Changing a minibinder one residue at a time

The target is a winged helix-turn-helix transcriptional regulator from Streptomyces.

Target sequence: MTPPPPRIAGADEAAGPESTPPVGCGPPAHRTPPHQGRRTATPLAARPTPVPLTADADLIAAFEVLGRKWTGIILHALATRPARYGELGTAIERISTKMLADRLRELVEAGPVTHDHPLPPGPATYTLTDDGRALLPALEQIRSWSQHRTTSSR

Starting binder: SKEEYLRLLREYMRRFERYGDRGSEIYRAMRDEYEYVEAHIDDLSEEQLRRTVRFFEKAVREVEQ

The predicted pose of the binder on its target:
């Protein structure tokens, strides 16, 4: 069921004409390039306008979840198996207990993680949902990028 | 010597109680871990027990700062 969040970035066609293919500009260039100084009247020779930069809405939404410190690391740790709070805290040595609690609450509210309470007083565990598991290939790509940077830097 | 780990965890909980909030999610997690260790002490490895101690130590350090 779910979605690739399909933001259409691959526009179907840019055949939208910028009006200026450099098709030989105002004077038919087959004859001579004009050296007439000001090229204010040569629209066909105008340089194409650079493609506009845009910020992708789906990536913005994704990084509202992933952009907080420790979030990707927590998700990746939970890929191994469900875990109790204390197990996550020891596995991620540098996270403070307060920061871990805040991130887990945020991840449960956003959906990638669920918080299972079997029965009080049994310990709660955190588990990736299907939504959270769908992020793992992206996290693996990020891990691989980091690994190659370290190996390549000599 | 596994009983010594339980005593150490209890002592960390006592230290947390002096400076921390007993109603906090962190304290609840410490109590849950203590109860888990107590119930499974014979099945836990020494490395798992050391990990629990590290969690308690981290939590106490944060409230004593």

All structures and binding changes described here were computed by a model, not measured.

1. The first change was p.Glu62His, in the binder's third helix. Glu62 lay against the target's Ser96 and Thr97 and hydrogen-bonded to Thr97, including its backbone. Introducing histidine sharply lowered the predicted affinity, and the starting design remained the running best. The model could not place this variant reliably. A carboxylate is well suited to accepting hydrogen bonds where a target helix begins, as one does at Thr97, and the histidine ring was probably a poor substitute.

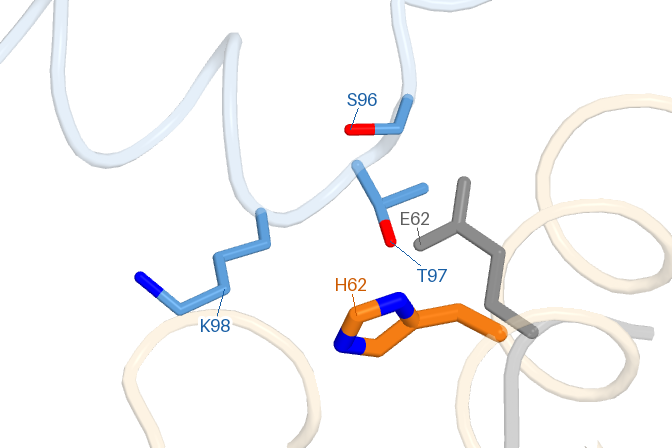
The p.Glu62His change beside target Ser96, Thr97 and Lys98, with the old side chain in gray, the new one in orange and target residues in blue. Throughout, dashed lines are the polar contacts of just the one model drawn; the text goes by what most predictions agree on, which may be fewer bonds.

2. One turn back along the same helix, p.Ala59Val replaced an alanine that only grazed the target's Thr97. The model said this weakened the interface, so the alanine stayed. Valine did make fuller contact with Thr97, which leaves the loss unexplained by contacts alone. Its branched side chain may have crowded the site, or sat less comfortably in a helix.

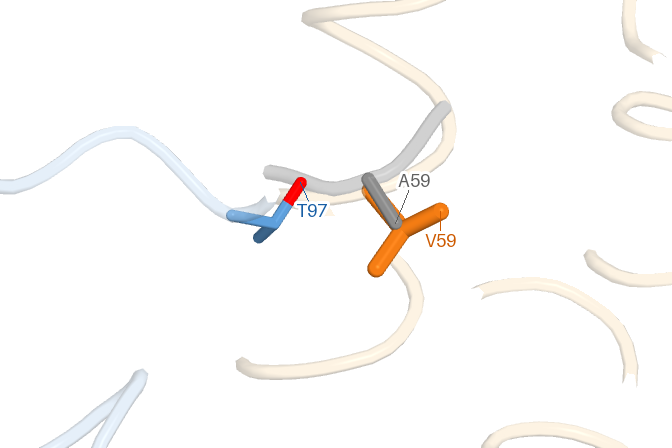
The p.Ala59Val change next to target Thr97.

3. Next came p.Phe55Tyr, also in the third helix, where the phenylalanine rested on the target's Tyr85, Gly86 and Thr97. The result was predicted to be a far looser binder than the running best and was dropped. No dependable arrangement of the complex emerged. Tyrosine adds just a hydroxyl group, so the site may have lacked either room for it or a hydrogen-bonding partner.

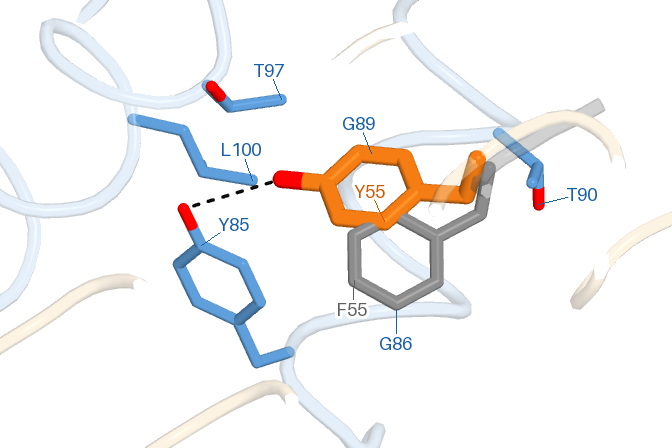
The p.Phe55Tyr change among target Tyr85, Gly86, Gly89, Thr90 and Thr97.

4. With p.Glu62Lys, a positive side chain replaced the binder glutamate that touched target Ser96 and hydrogen-bonded to Thr97. Owing to this change, the modelled complex weakened greatly, and Glu62 was kept. Again the binder's position was too uncertain to read contacts from. Lysine's amine cannot accept hydrogen bonds as a carboxylate does, and the target's nearby Lys98 might also have repelled it.

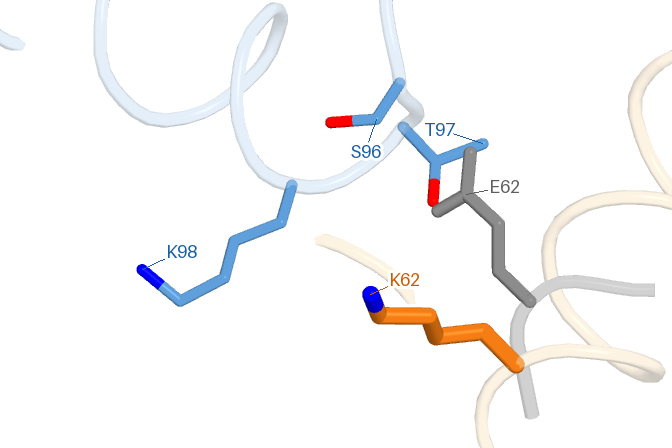
The p.Glu62Lys change near target Ser96, Thr97 and Lys98.

5. The change p.Phe55Leu exchanged the binder's aromatic ring on target Tyr85, Gly86 and Thr97 for a smaller, aliphatic group. It likely won on predicted binding, and this variant became the running best. Leu55 settled against Gly86 and Gly89, while the binder's Ala59 came to rest on Thr97. Two contacts went: binder Glu33's packing against Arg84, and binder Lys58's hydrogen bond to the Gly89 backbone. Glycines leave a helix's backbone exposed, and a compact hydrophobic side chain may have let the two proteins fit more closely there.

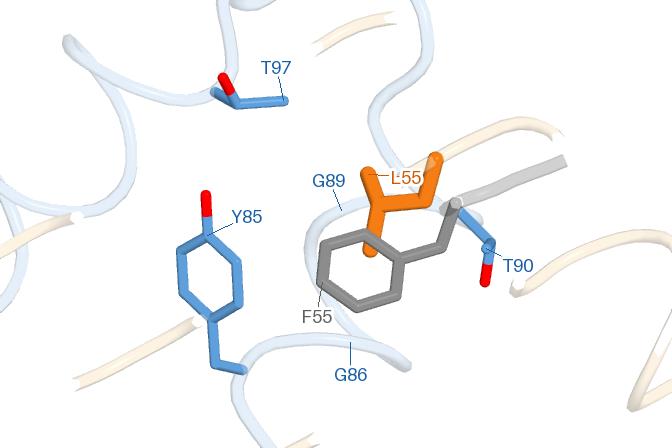
The p.Phe55Leu change with target Tyr85, Gly86, Gly89, Thr90 and Thr97.

6. In the binder's second helix, p.Ile26Pro altered a residue that sat against target Thr97, Lys98 and Ala101. Introducing proline cut the predicted affinity steeply, so it was not carried forward. Pro26 still reached Thr97 and Ala101, but not Lys98. Farther along the binder, Glu33 lost its packing and backbone hydrogen bond with Gly86, and His40 left Pro121. Proline lacks the backbone NH that helices rely on, so it plausibly distorted this helix and shifted the contacts beyond it.

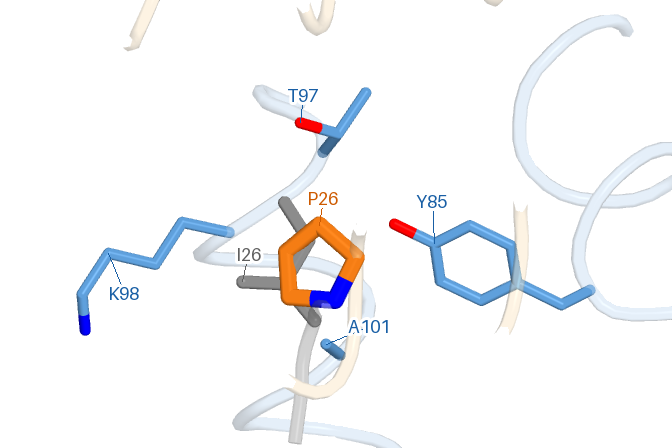
The p.Ile26Pro change facing target Tyr85, Thr97, Lys98 and Ala101.

7. Next door, p.Glu25Gln removed the charge from a binder residue lying against the target's Arg105. The model said the interface held about as well as before, and the running best stood. Gln25 touched Ala101 and Arg105 and hydrogen-bonded to Tyr126, while the binder's His40 slipped off Pro121. Glu25 had formed a salt bridge with Arg105 in the starting design, but the tie suggests that a neutral side chain of similar length could serve here too.

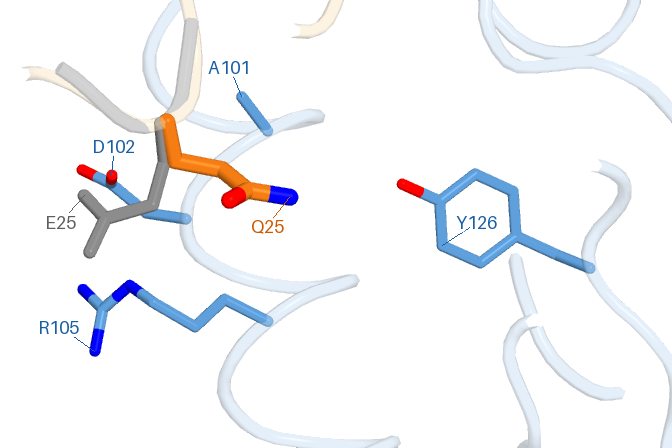
The p.Glu25Gln change with target Ala101, Asp102, Arg105 and Tyr126.

8. The change p.Leu55Trp put the largest side chain where the binder's leucine met target Gly86 and Gly89. This variant was predicted to bind much more loosely than the running best, and leucine stayed. Tryptophan spread across Tyr85, Gly86, Gly89, Thr90 and Thr97. However, binder Glu33 and Glu62 lost their hydrogen bonds to the backbones of Gly86 and Lys98, respectively, and binder His40 lost Pro121. The bulky ring probably propped the proteins apart, a reading consistent with leucine outperforming phenylalanine and tyrosine as well.

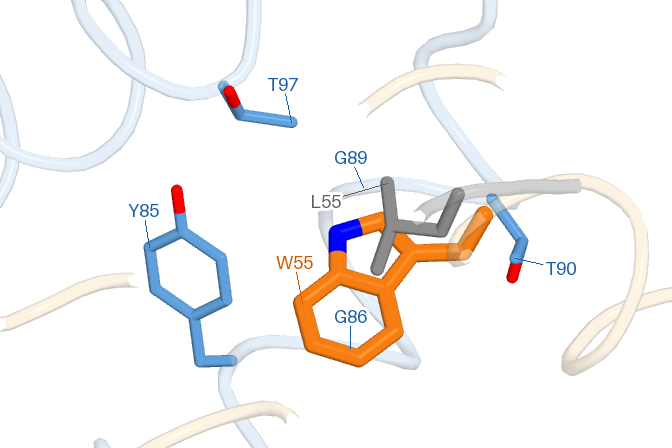
The p.Leu55Trp change among target Tyr85, Gly86, Gly89, Thr90 and Thr97.

9. In the third helix, p.Lys58Arg swapped one positive residue for another. The binder's lysine hydrogen-bonded to the backbone of target Glu93 and Ile95 and leaned on Thr97. With arginine, the modelled complex stayed about as strong, and lysine was retained. Arg58 kept both bonds, added one to the Gly89 backbone and packed against Glu93 instead of Thr97; binder His40 again left Pro121. Either long hydrogen-bond donor seemed able to satisfy the backbone carbonyls in and around this target loop.

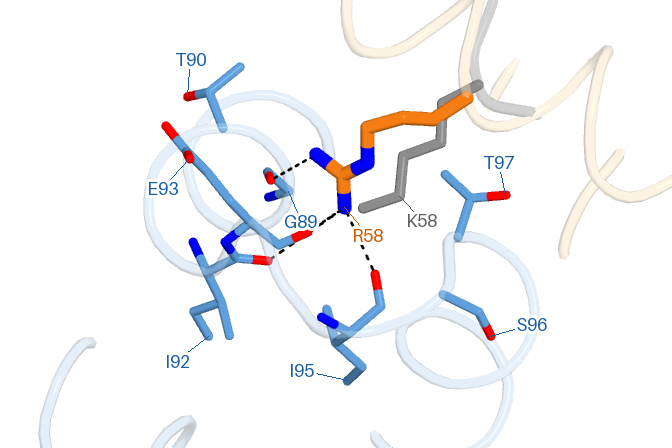
The p.Lys58Arg change beside target Gly89, Glu93, Ile95 and Thr97.

10. The change p.Glu33Asp shortened an acidic side chain in the binder's second helix. Glu33 formed a salt bridge with target Arg84, rested on Gly86 and hydrogen-bonded to that glycine's backbone. Against the running best, the variant likely lost on predicted binding by a wide margin, and it was set aside. Asp33 preserved the salt bridge and the hydrogen bond, losing only the packing on Gly86, while binder His40 lost Pro121. Shorter reach may have strained the fit in this particular design, but such modest differences hardly explain so large a drop.

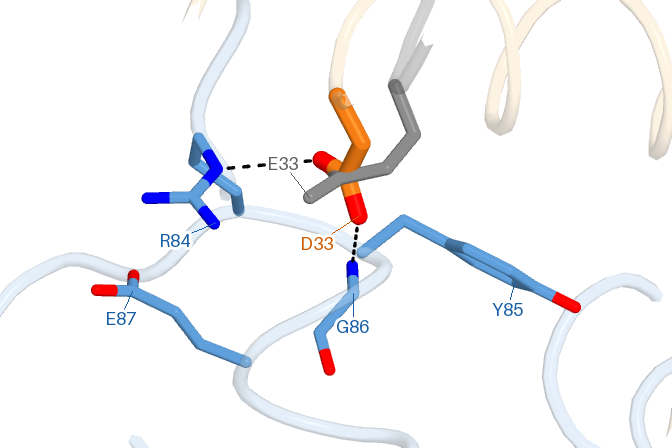
The p.Glu33Asp change near target Arg84, Tyr85, Gly86 and Glu87.

11. With p.Glu62Met, the binder received a nonpolar side chain of roughly glutamate's length. Glu62 at this stage touched target Ser96 and Thr97, and hydrogen-bonded to Thr97 and to the backbones of Thr97 and Lys98. Introducing methionine greatly lowered the predicted affinity, leaving the running best unchanged. Met62 merely lay against Lys98, with none of those hydrogen bonds. The bond from binder Glu33 to Gly86 and the contact of binder His40 with Pro121 also vanished. Length alone apparently could not replace the carboxylate.

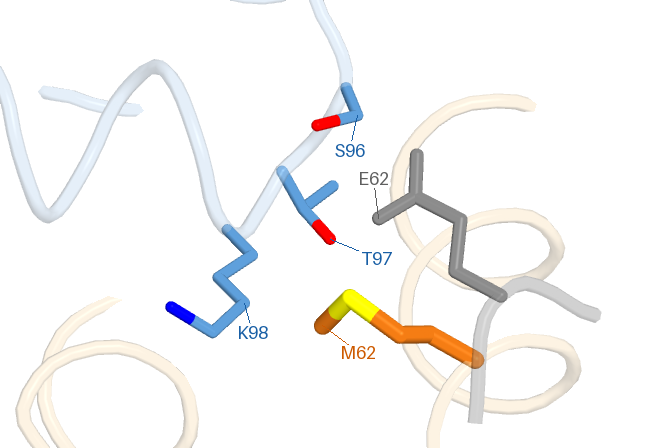
The p.Glu62Met change by target Ser96, Thr97 and Lys98.

12. The change p.Leu44Phe fell in the loop between the binder's second and third helices, where leucine had no consistent contact with the target. The model said it strengthened the interface, and it joined Leu55 in the running best. Phe44 only brushed the target's Arg84, but elsewhere binder Met30 now rested on Tyr85 and binder Leu55 reached Thr90. With so little direct contact, the benefit may have been indirect, with the larger ring adjusting how the binder's helices were presented.

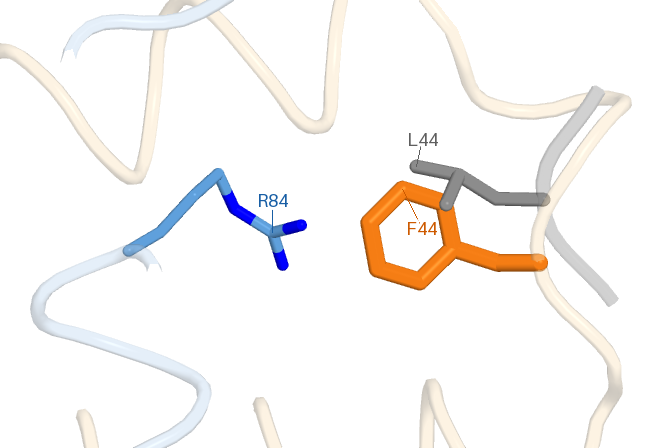
The p.Leu44Phe change near target Arg84.

13. Then came p.Glu62Pro, replacing the binder glutamate that touched target Ser96 and hydrogen-bonded to Thr97 and the Lys98 backbone. The resulting binder was predicted to be far looser than the running best and was discarded. Pro62 made no lasting contact with the target. Binder Met30 lost Tyr85 and binder Glu33 lost its bond to Gly86, while binder Glu25 gained a salt bridge with Arg105 but drew close to the like-charged Asp102. Proline may have disturbed the helix, though the loss of the carboxylate, shared with histidine, lysine and methionine, is the simpler explanation.

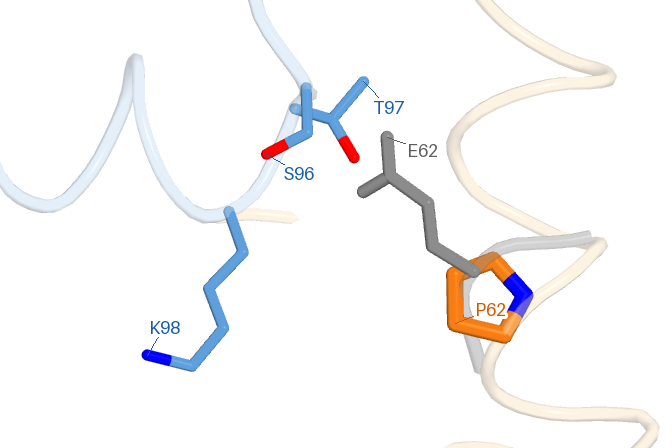
The p.Glu62Pro change beside target Ser96, Thr97 and Lys98.

14. Earlier in the binder's third helix, p.Arg51Glu reversed the charge of a residue resting on the target's Thr90. The modelled complex stayed about as strong as before, so Arg51 remained. Glu51 also rested on Thr90; binder Phe44 made firmer contact with Arg84, while binder Leu55 lost Thr90. The contact at position 51 probably came from the side chain's carbon stem, with the charge at its tip mattering little.

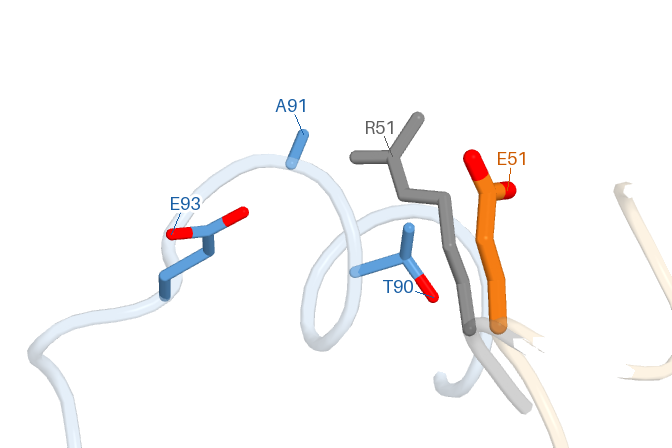
The p.Arg51Glu change with target Thr90, Ala91 and Glu93.

15. The change p.Ile26His placed a polar ring in the binder's second helix, where isoleucine touched target Thr97, Lys98 and Ala101. Against the running best, it likely won on predicted binding, and it was carried forward with Phe44 and Leu55. His26 gave up Ala101 but stayed against Thr97 and Lys98, and it added hydrogen bonds to Thr97 and the Lys98 backbone. The binder's Met30 also gained contact with Thr97. Histidine seemed to suit this partly polar surface because it could both pack and hydrogen-bond, which neither isoleucine nor proline can do with its side chain.

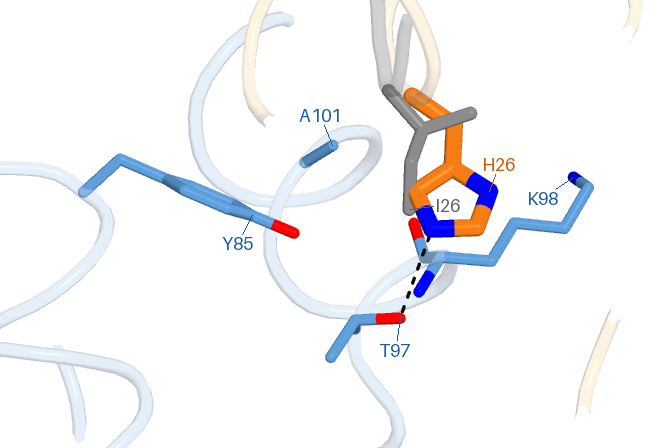
The p.Ile26His change facing target Tyr85, Thr97, Lys98 and Ala101.

16. With p.Glu33Gln, the binder kept the shape but not the charge of the residue that paired with target Arg84 and both touched and hydrogen-bonded to Gly86. Introducing glutamine lowered the predicted affinity, and glutamate was kept. Gln33 preserved both interactions with Gly86, and only the salt bridge disappeared. That points to the attraction to Arg84 as a useful part of this position's contribution.

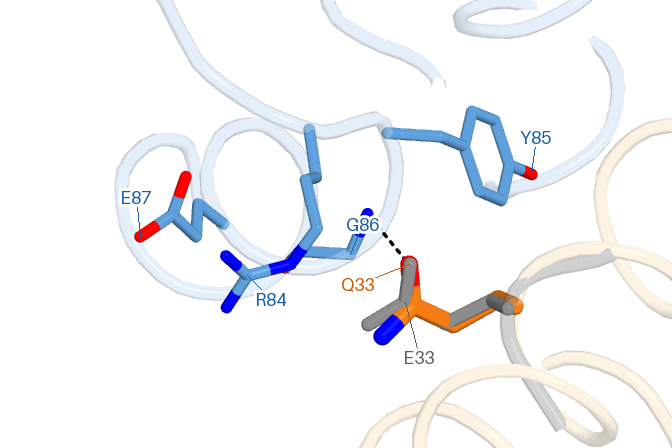
The p.Glu33Gln change near target Arg84, Tyr85, Gly86 and Glu87.

17. Also in the second helix, p.Arg28Lys replaced a binder arginine that did not regularly touch the target. The model said the interface was left essentially intact, and the change was not adopted. Lysine made no persistent contact either. Keeping the same charge at a position outside the contact surface presumably gave the target little to respond to.

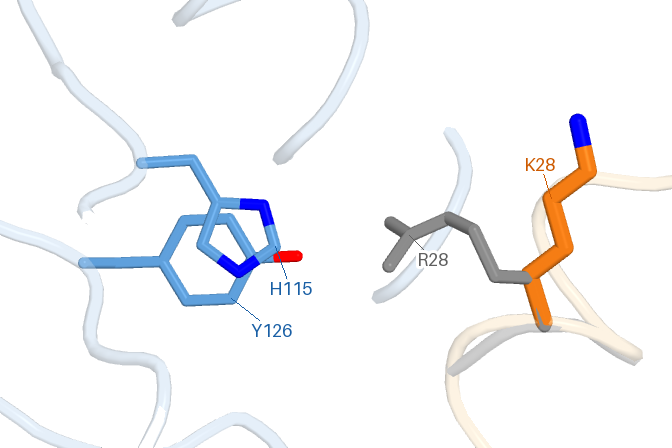
The p.Arg28Lys change, shown with target His115 and Tyr126.

18. At the end of that helix, p.His40Tyr enlarged a binder side chain that just skimmed the target's Pro121. This variant was predicted to be about as tight a binder as the running best, which kept its histidine. Tyr40 packed against Pro121 and hydrogen-bonded to its backbone. Aromatic rings often sit well on proline, but this contact appeared to be peripheral: improving it brought no clear gain, and variants that lost it had sometimes tied.

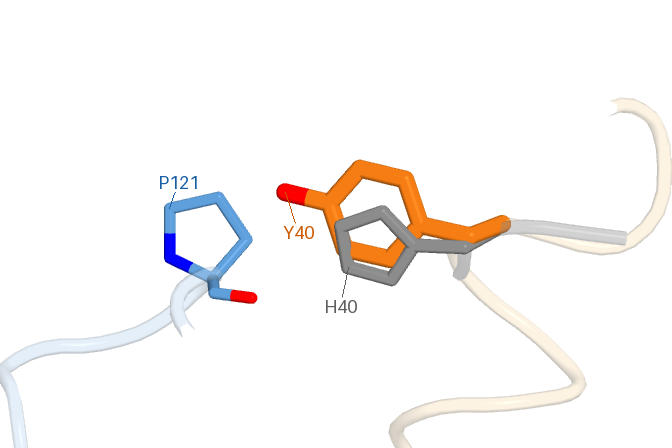
The p.His40Tyr change next to target Pro121.

19. The change p.Glu33Asp returned, now in a binder carrying His26 and Phe44. As before, Glu33 formed a salt bridge with target Arg84 and both touched and hydrogen-bonded to Gly86. This time the modelled complex stayed about as strong, and the running best stood. Asp33 again held the salt bridge and hydrogen bond without packing on Gly86, so its own contacts do not explain the contrast with variant 10. The two intervening changes may have made the interface more forgiving, though neither can be singled out.

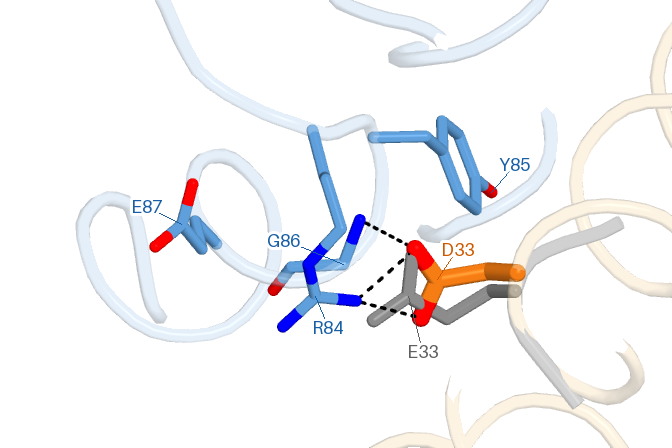
The p.Glu33Asp change in the binder carrying His26 and Phe44, with target Arg84, Tyr85, Gly86 and Glu87.

The best design overall was variant 15, which carried p.Ile26His/p.Leu44Phe/p.Phe55Leu. It was predicted to bind far better than the starting design, and the model was confident in its interface.

Final binder: SKEEYLRLLREYMRRFERYGDRGSEHYRAMRDEYEYVEAHIDDFSEEQLRRTVRLFEKAVREVEQ

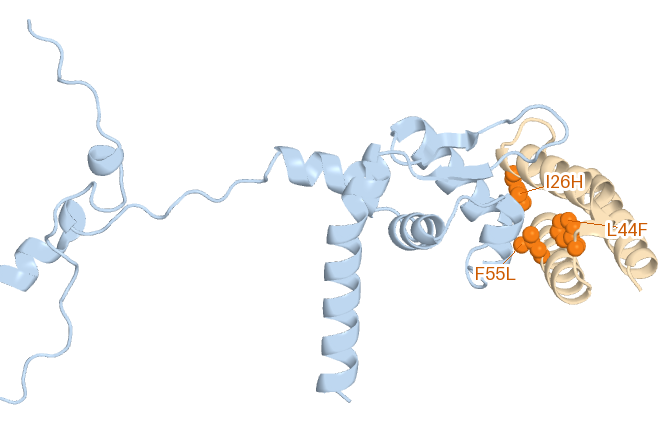
The whole final complex, with the target in pale blue, the binder in pale orange and the side chains that differ from the start as orange spheres.

For this target, the predictions favored a binder that surrounded Thr97 with a mix of packing and hydrogen bonds. Binder position 62 called for glutamate, bonding to Thr97 and the Lys98 backbone; histidine, lysine, methionine and proline all brought large predicted losses. Position 26 did best with histidine, which bonded to the same two target residues. Position 58 accepted lysine or arginine as a donor to the backbone of target Glu93 and Ile95.

Around the target's Arg84 to Thr90 stretch, the predictions favored a compact leucine at binder position 55, over the two glycines, and an acid at position 33 to pair with Arg84. Glutamate was the safer acid, since aspartate was tolerated in only one of two backgrounds. Phenylalanine at binder position 44 helped, perhaps indirectly. Binder Ala29 and Met30 lay against Tyr85, and binder Tyr36 against Arg84 and Pro123, but these were never varied.

Binder positions 25, 28, 40 and 51 each tolerated the one substitution tried. The predictions argued against aromatic bulk at 55, valine in place of alanine at 59, proline at 26 and removal of the negative charge at 33 or 62. Touching more of the target was not enough in itself, as Trp55 and Val59 both made additional contact and were still predicted to bind less well.